Nanobody designs against an Xre family transcriptional regulator

The target was an Xre family transcriptional regulator from Monoglobus pectinilyticus, possibly a single domain of it: MINKNNQQIIKTVLSEILLSKRKEYKLTQEAMAHKCHITCRSYVNLENAVSIPSTPTFINILIICDIDPGEFIKKLKNAGDYT

The starting nanobody, numbered sequentially along its chain, was: QVQLVESGGGLVQAGGSLRLSCAVSGRTGGILGMGWFRQAPGKEREFVATISRVLGRKLYADSVKGRFTISRDTAKNMVFLQMNSLKIEDTALYYCAVSKVPVNDDYDPVEAMNYWGQGTQVTVSS

All structures and effects on binding described here came from prediction, and none was measured.

The first design changed V to I at position 54 in CDR2 and N to S at position 104 in CDR3. Computed binding went up. I54 kept valine's contacts with target V13, E16 and K75, including a backbone hydrogen bond to E16, and its extra carbon reached T12. The shorter S104 stayed against target L19 but lost K23. Fuller coverage of the target helix may have helped, though neither change was tested alone. This design became the parent sequence.

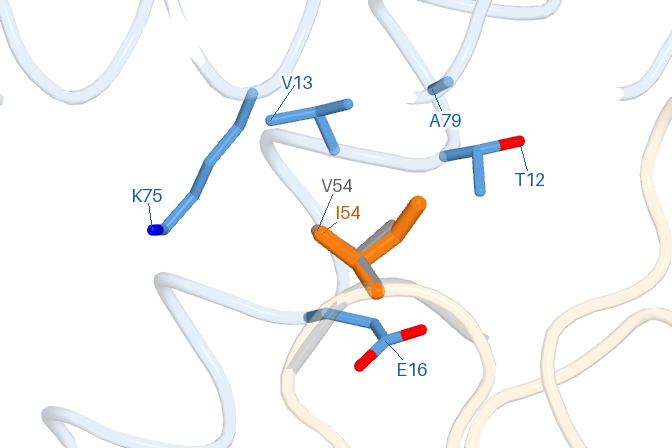
V to I at position 54 near target T12, V13, E16 and K75, with the old side chain gray, the new one orange and target residues blue. These views use one predicted model apiece and draw its polar contacts as dashes; the text goes by what most predictions agree on, which may be fewer bonds.

Changing L to R at position 32 in CDR1 and R to T at position 53 in CDR2 was predicted to be very harmful. L32 had rested against target T12 and E16. R53 had hydrogen-bonded to E16 through its own backbone, bonded to the backbone of target A79 and touched Y82. The new design could not be placed reliably on the target. A long arginine may have crowded position 32, or threonine may have fallen short at 53. Both changes were dropped.

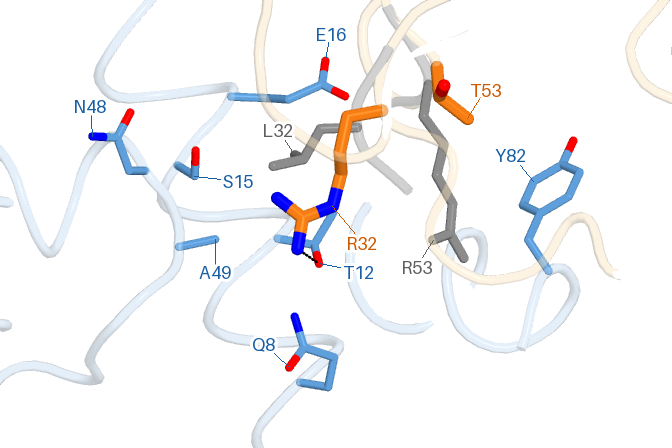
L to R at position 32 and R to T at position 53, with target T12, E16 and Y82.

With P changed to D at position 102 in CDR3, computed binding went down sharply, and no dependable complex emerged. Proline had lain against target L19, E47 and N48. Aspartate probably suited this spot poorly, since it would put a negative charge beside a leucine and a glutamate while removing the ring that restrained the loop. P102 stayed.

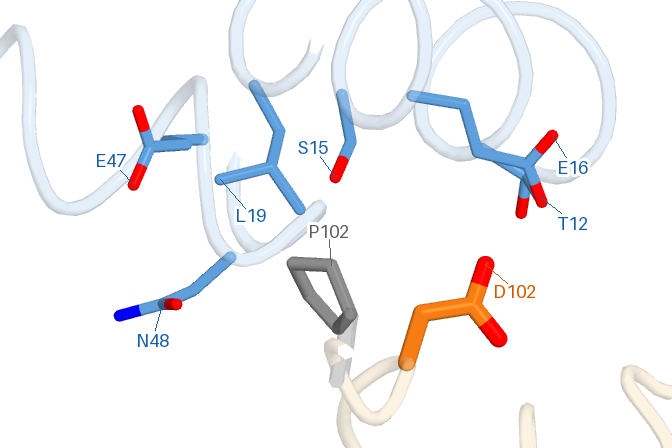
P to D at position 102, with target L19, E47 and N48.

V to L at position 101 in CDR3 was predicted to be harmless but brought no benefit. Leucine leaned on target N48, which valine had only grazed. Binder Y107 gained a hydrogen bond to N48, while binder P102 lost contact with target E47. These small shifts may have offset each other, and the parent sequence was retained.

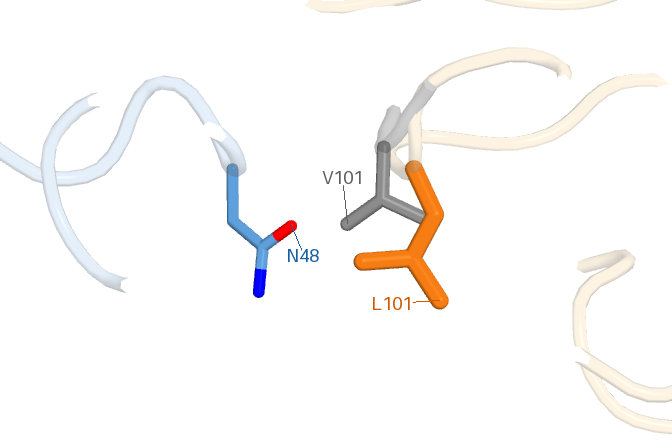
V to L at position 101, with target N48.

The next design changed L to S at position 32 and was expected to be a much stronger binder. Leucine had offered only nonpolar contact to target T12 and E16. Serine gave up T12 but hydrogen-bonded to E16, whose carboxylate readily accepts such bonds. Binder P102 also shifted from target E47 and N48 toward S15 and E16. A small hydrogen-bond donor seemed to fit here, consistent with the earlier poor result for the design carrying bulky R32. This became the parent sequence.

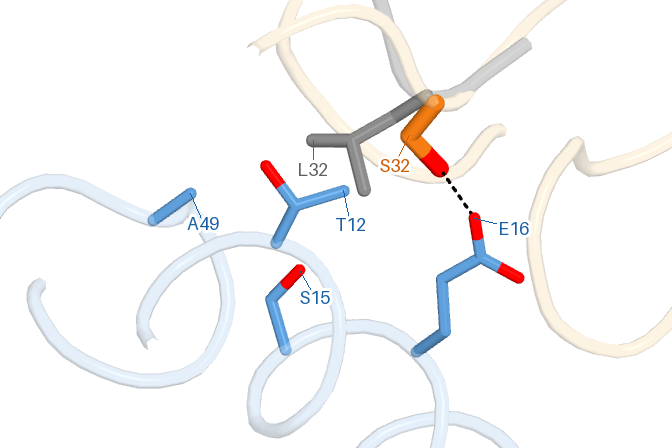
L to S at position 32, with target T12, S15 and E16.

A design with G to N at position 30 in CDR1 and V to I at position 101 scored level with the parent sequence in the predictions. Glycine had skimmed target Q8 and T12, whereas asparagine settled against Q8. Isoleucine met target N48 just as valine now did. Neither added a hydrogen bond, and neither was kept.

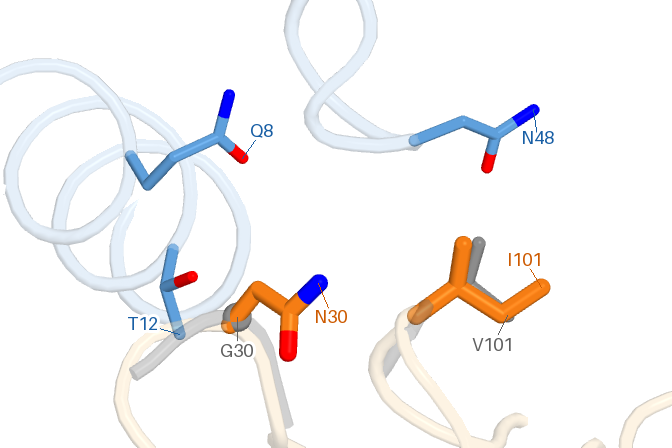
G to N at position 30 and V to I at position 101, with target Q8, T12 and N48.

Computed binding went down steeply when L was changed to F at position 55 in CDR2. Both residues lay against target E16, I17 and K75, and both made a backbone hydrogen bond to E16, so the contacts did not explain the drop. A flat, rigid ring may have fitted less comfortably than leucine's branched side chain. L55 was retained.

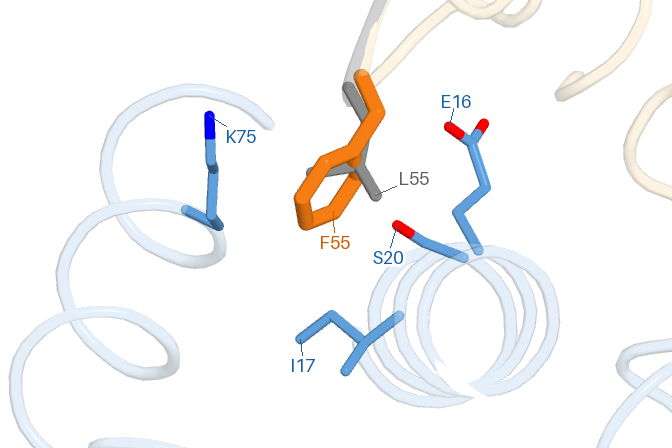
L to F at position 55, with target E16, I17, S20 and K75.

Changing G to D at position 30 left computed binding about where it was. Like asparagine, aspartate replaced glycine's faint contact with target Q8 and T12 with firmer contact to Q8. The position appeared to tolerate a small polar side chain, charged or neutral, without gaining from it. The parent sequence kept its glycine.

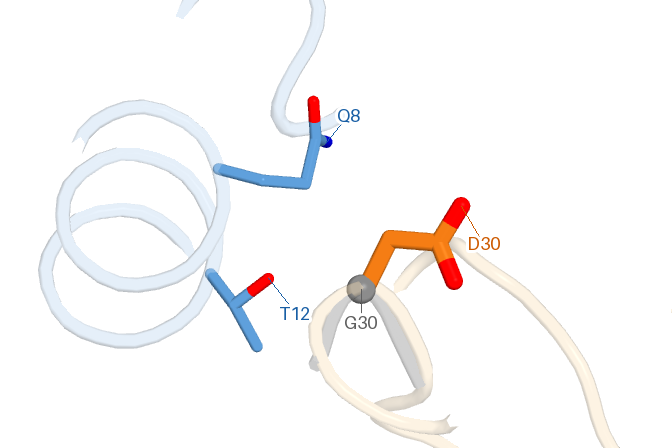
G to D at position 30, with target Q8 and T12.

The design combining K to F at position 100 and P to L at position 102, both in CDR3, was expected to be a far weaker binder. K100 had only brushed target N48 and A49, while P102 had nestled against S15, E16 and L19. No trustworthy placement was found afterward. With the aspartate result, this suggested that proline's compact shape or rigidity mattered, although F100 could also have been responsible. Neither change was carried forward.

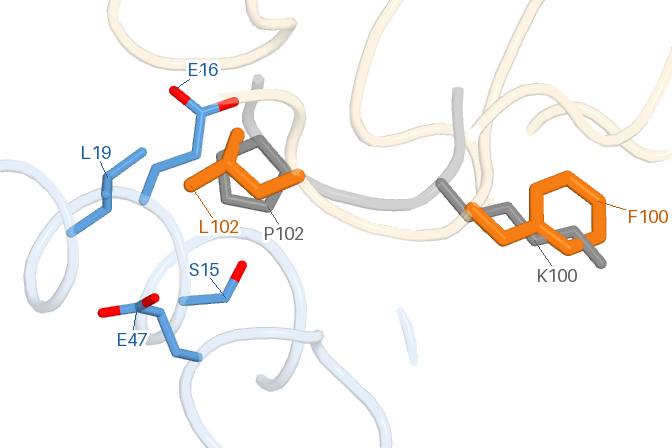
P to L at position 102 and K to F at position 100, with target S15, E16, L19 and E47.

L to H at position 55 was predicted to be strongly harmful. Leucine had covered target I17 and parts of E16 and K75, but the histidine design had no reliable bound arrangement. Histidine shares phenylalanine's flat shape and is more polar, so both results pointed to a preference for an aliphatic side chain beside I17. Leucine stayed.

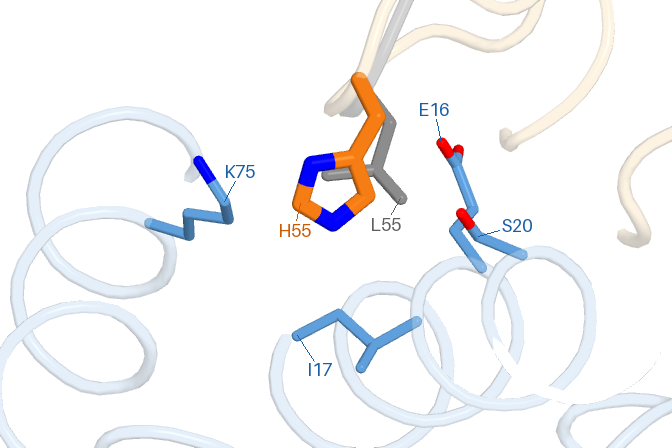
L to H at position 55, laid onto the earlier design's pose, with target E16, I17, S20 and K75.

Another design changed I to L at position 54 and D to R at position 106 in CDR3. It scored far below the parent sequence in the predictions, and its position on the target was uncertain. I54 had fitted against target T12, V13, E16 and K75. D106 had formed salt bridges with target R22 and K23, despite sitting near the like-charged E47. Arginine would probably be repelled by that basic pair, though losing the beta branch shared by valine and isoleucine at 54 may also have hurt. Both changes were discarded.

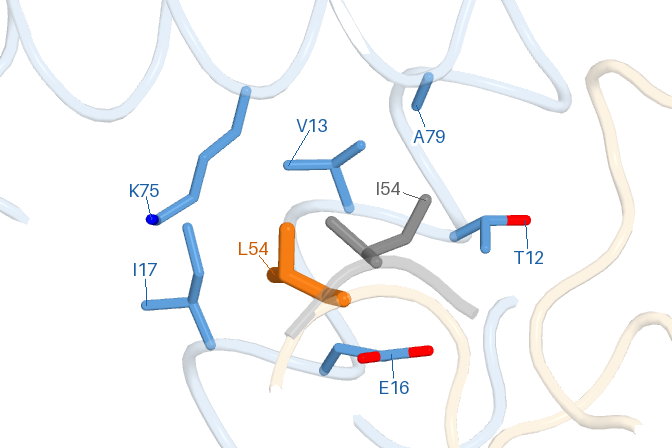
I to L at position 54, with target T12, V13, E16 and K75.

G to F at position 29 in CDR1 made little difference to computed binding. Glycine's backbone hydrogen bond to target T12 gave way to contact between the phenyl ring and target N5 and I9. The trade appeared roughly even, and the change was not adopted.

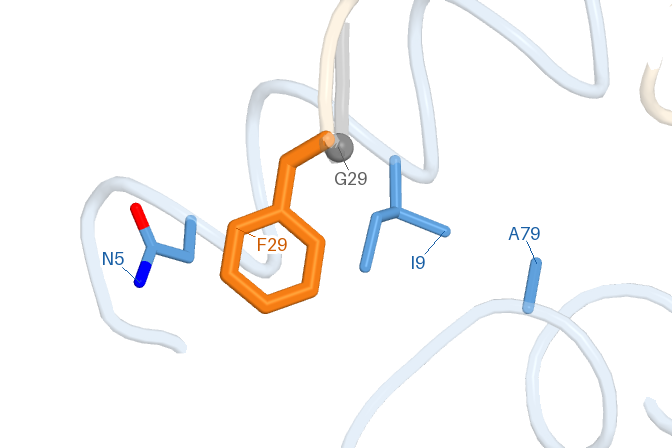
G to F at position 29, with target N5 and I9.

Together, S to T at position 52 in CDR2 and V to R at position 101 were predicted to be helpful. Threonine preserved serine's hydrogen bond to target E16 and also pressed against that residue, plausibly through its added methyl group. Arginine lay against target N48 as valine had, and binder Y107 gained a hydrogen bond to N48. That bond had also appeared with L101 without benefit, making T52 the likelier contributor, though it was not tested alone. Both changes entered the parent sequence.

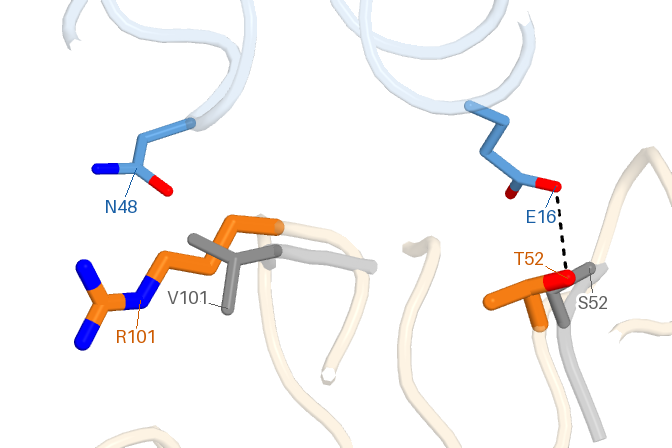
S to T at position 52 and V to R at position 101, with target E16 and N48.

Pairing G to F at position 29 with K to T at position 58 in CDR2 was predicted to be neither helpful nor harmful. F29 again reached target N5 and I9, replacing what was now only glancing contact with Q8, I9 and T12. Position 58 had no consistent target contact with either residue. Extra nonpolar contact at this end of the helix again seemed to add little, and the parent sequence stood.

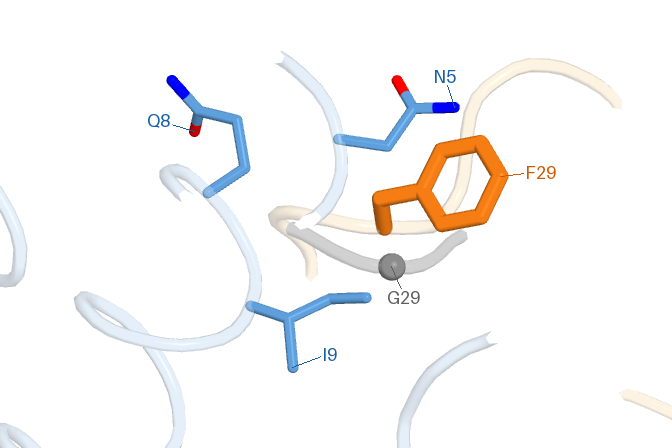
G to F at position 29, with target N5, Q8 and I9.

Computed binding went down after changing D to R at position 105 and Y to N at position 107, both in CDR3. D105 had formed a salt bridge with target K23, and Y107 had hydrogen-bonded to target Q29 and N48. Neither replacement kept a stable contact. Arginine had the wrong charge for K23 and asparagine probably lacked tyrosine's reach, but their separate costs were unknown. Both were left out.

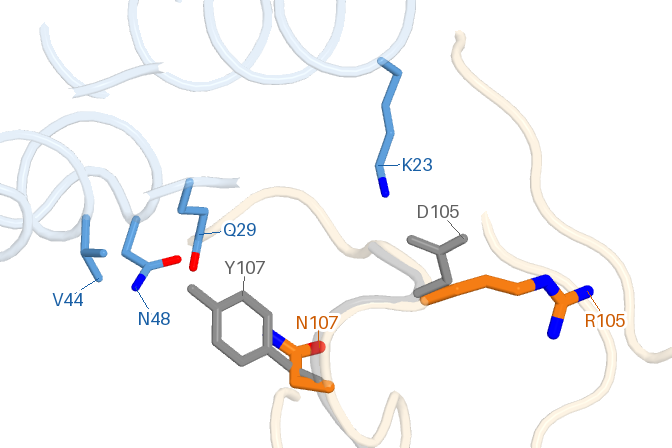
Y to N at position 107 and D to R at position 105, with target K23, Q29 and N48.

With R changed to Q at position 101, the design was expected to bind about as strongly as the parent sequence. Glutamine rested against target N48 as arginine had, and binder G29 regained its backbone hydrogen bond to target T12. The positive charge at 101 therefore seemed dispensable, which further suggested that T52 accounted for the earlier gain. R101 was retained.

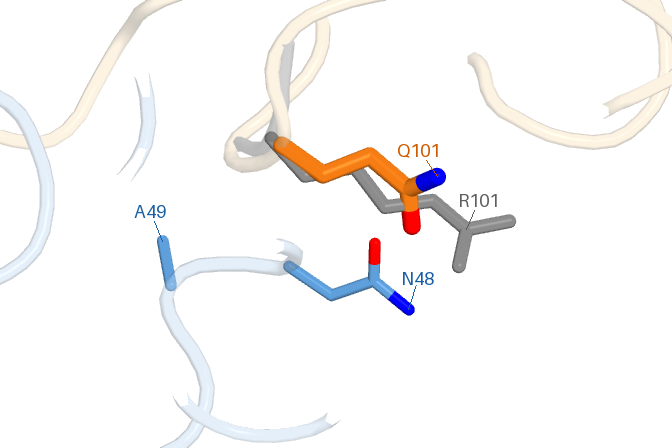
R to Q at position 101, with target N48 and A49.

The best design overall carried S32, T52, I54, R101 and S104. It had a confidently modelled interface and was expected to be a much stronger binder than the starting nanobody. Its sequence was: QVQLVESGGGLVQAGGSLRLSCAVSGRTGGISGMGWFRQAPGKEREFVATITRILGRKLYADSVKGRFTISRDTAKNMVFLQMNSLKIEDTALYYCAVSKRPVSDDYDPVEAMNYWGQGTQVTVSS

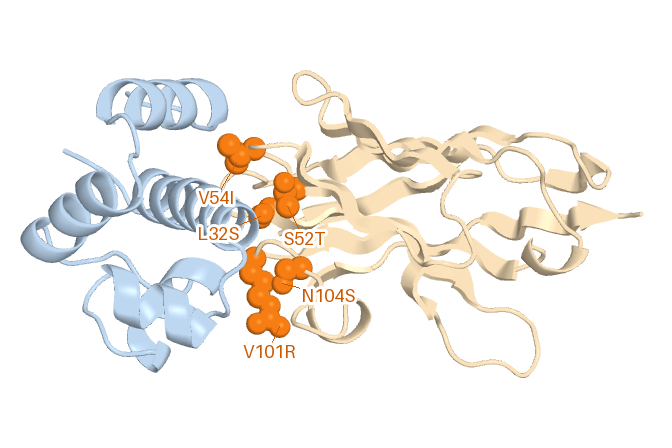
The final complex, with the target pale blue, the binder pale orange and side chains that differ from the start shown as orange spheres.

The predictions favored a binder built around target E16, with small hydroxyl side chains at binder positions 32 and 52 and backbone hydrogen bonds from 53, 54 and 55. Serine at 32 gave the clearest gain from a single change. Alongside it, they favored aliphatic side chains against the target helix: isoleucine at 54 over T12 and V13, leucine at 55 beside I17, and proline at 102 against S15, E16 and L19. In CDR3 they also favored keeping aspartates at 105 and 106 facing the target's basic R22 and K23, and tyrosine at 107 reaching target Q29 and N48, although those positions were only changed in pairs.

Binder positions 29, 30, 58 and 101 tolerated the replacements tried, with no clear benefit of their own. The predictions argued against rings at 55 and against replacing P102. Less certainly, because other changes came with them, they also disfavored a bulky residue at 32 and positive charge at 105 or 106.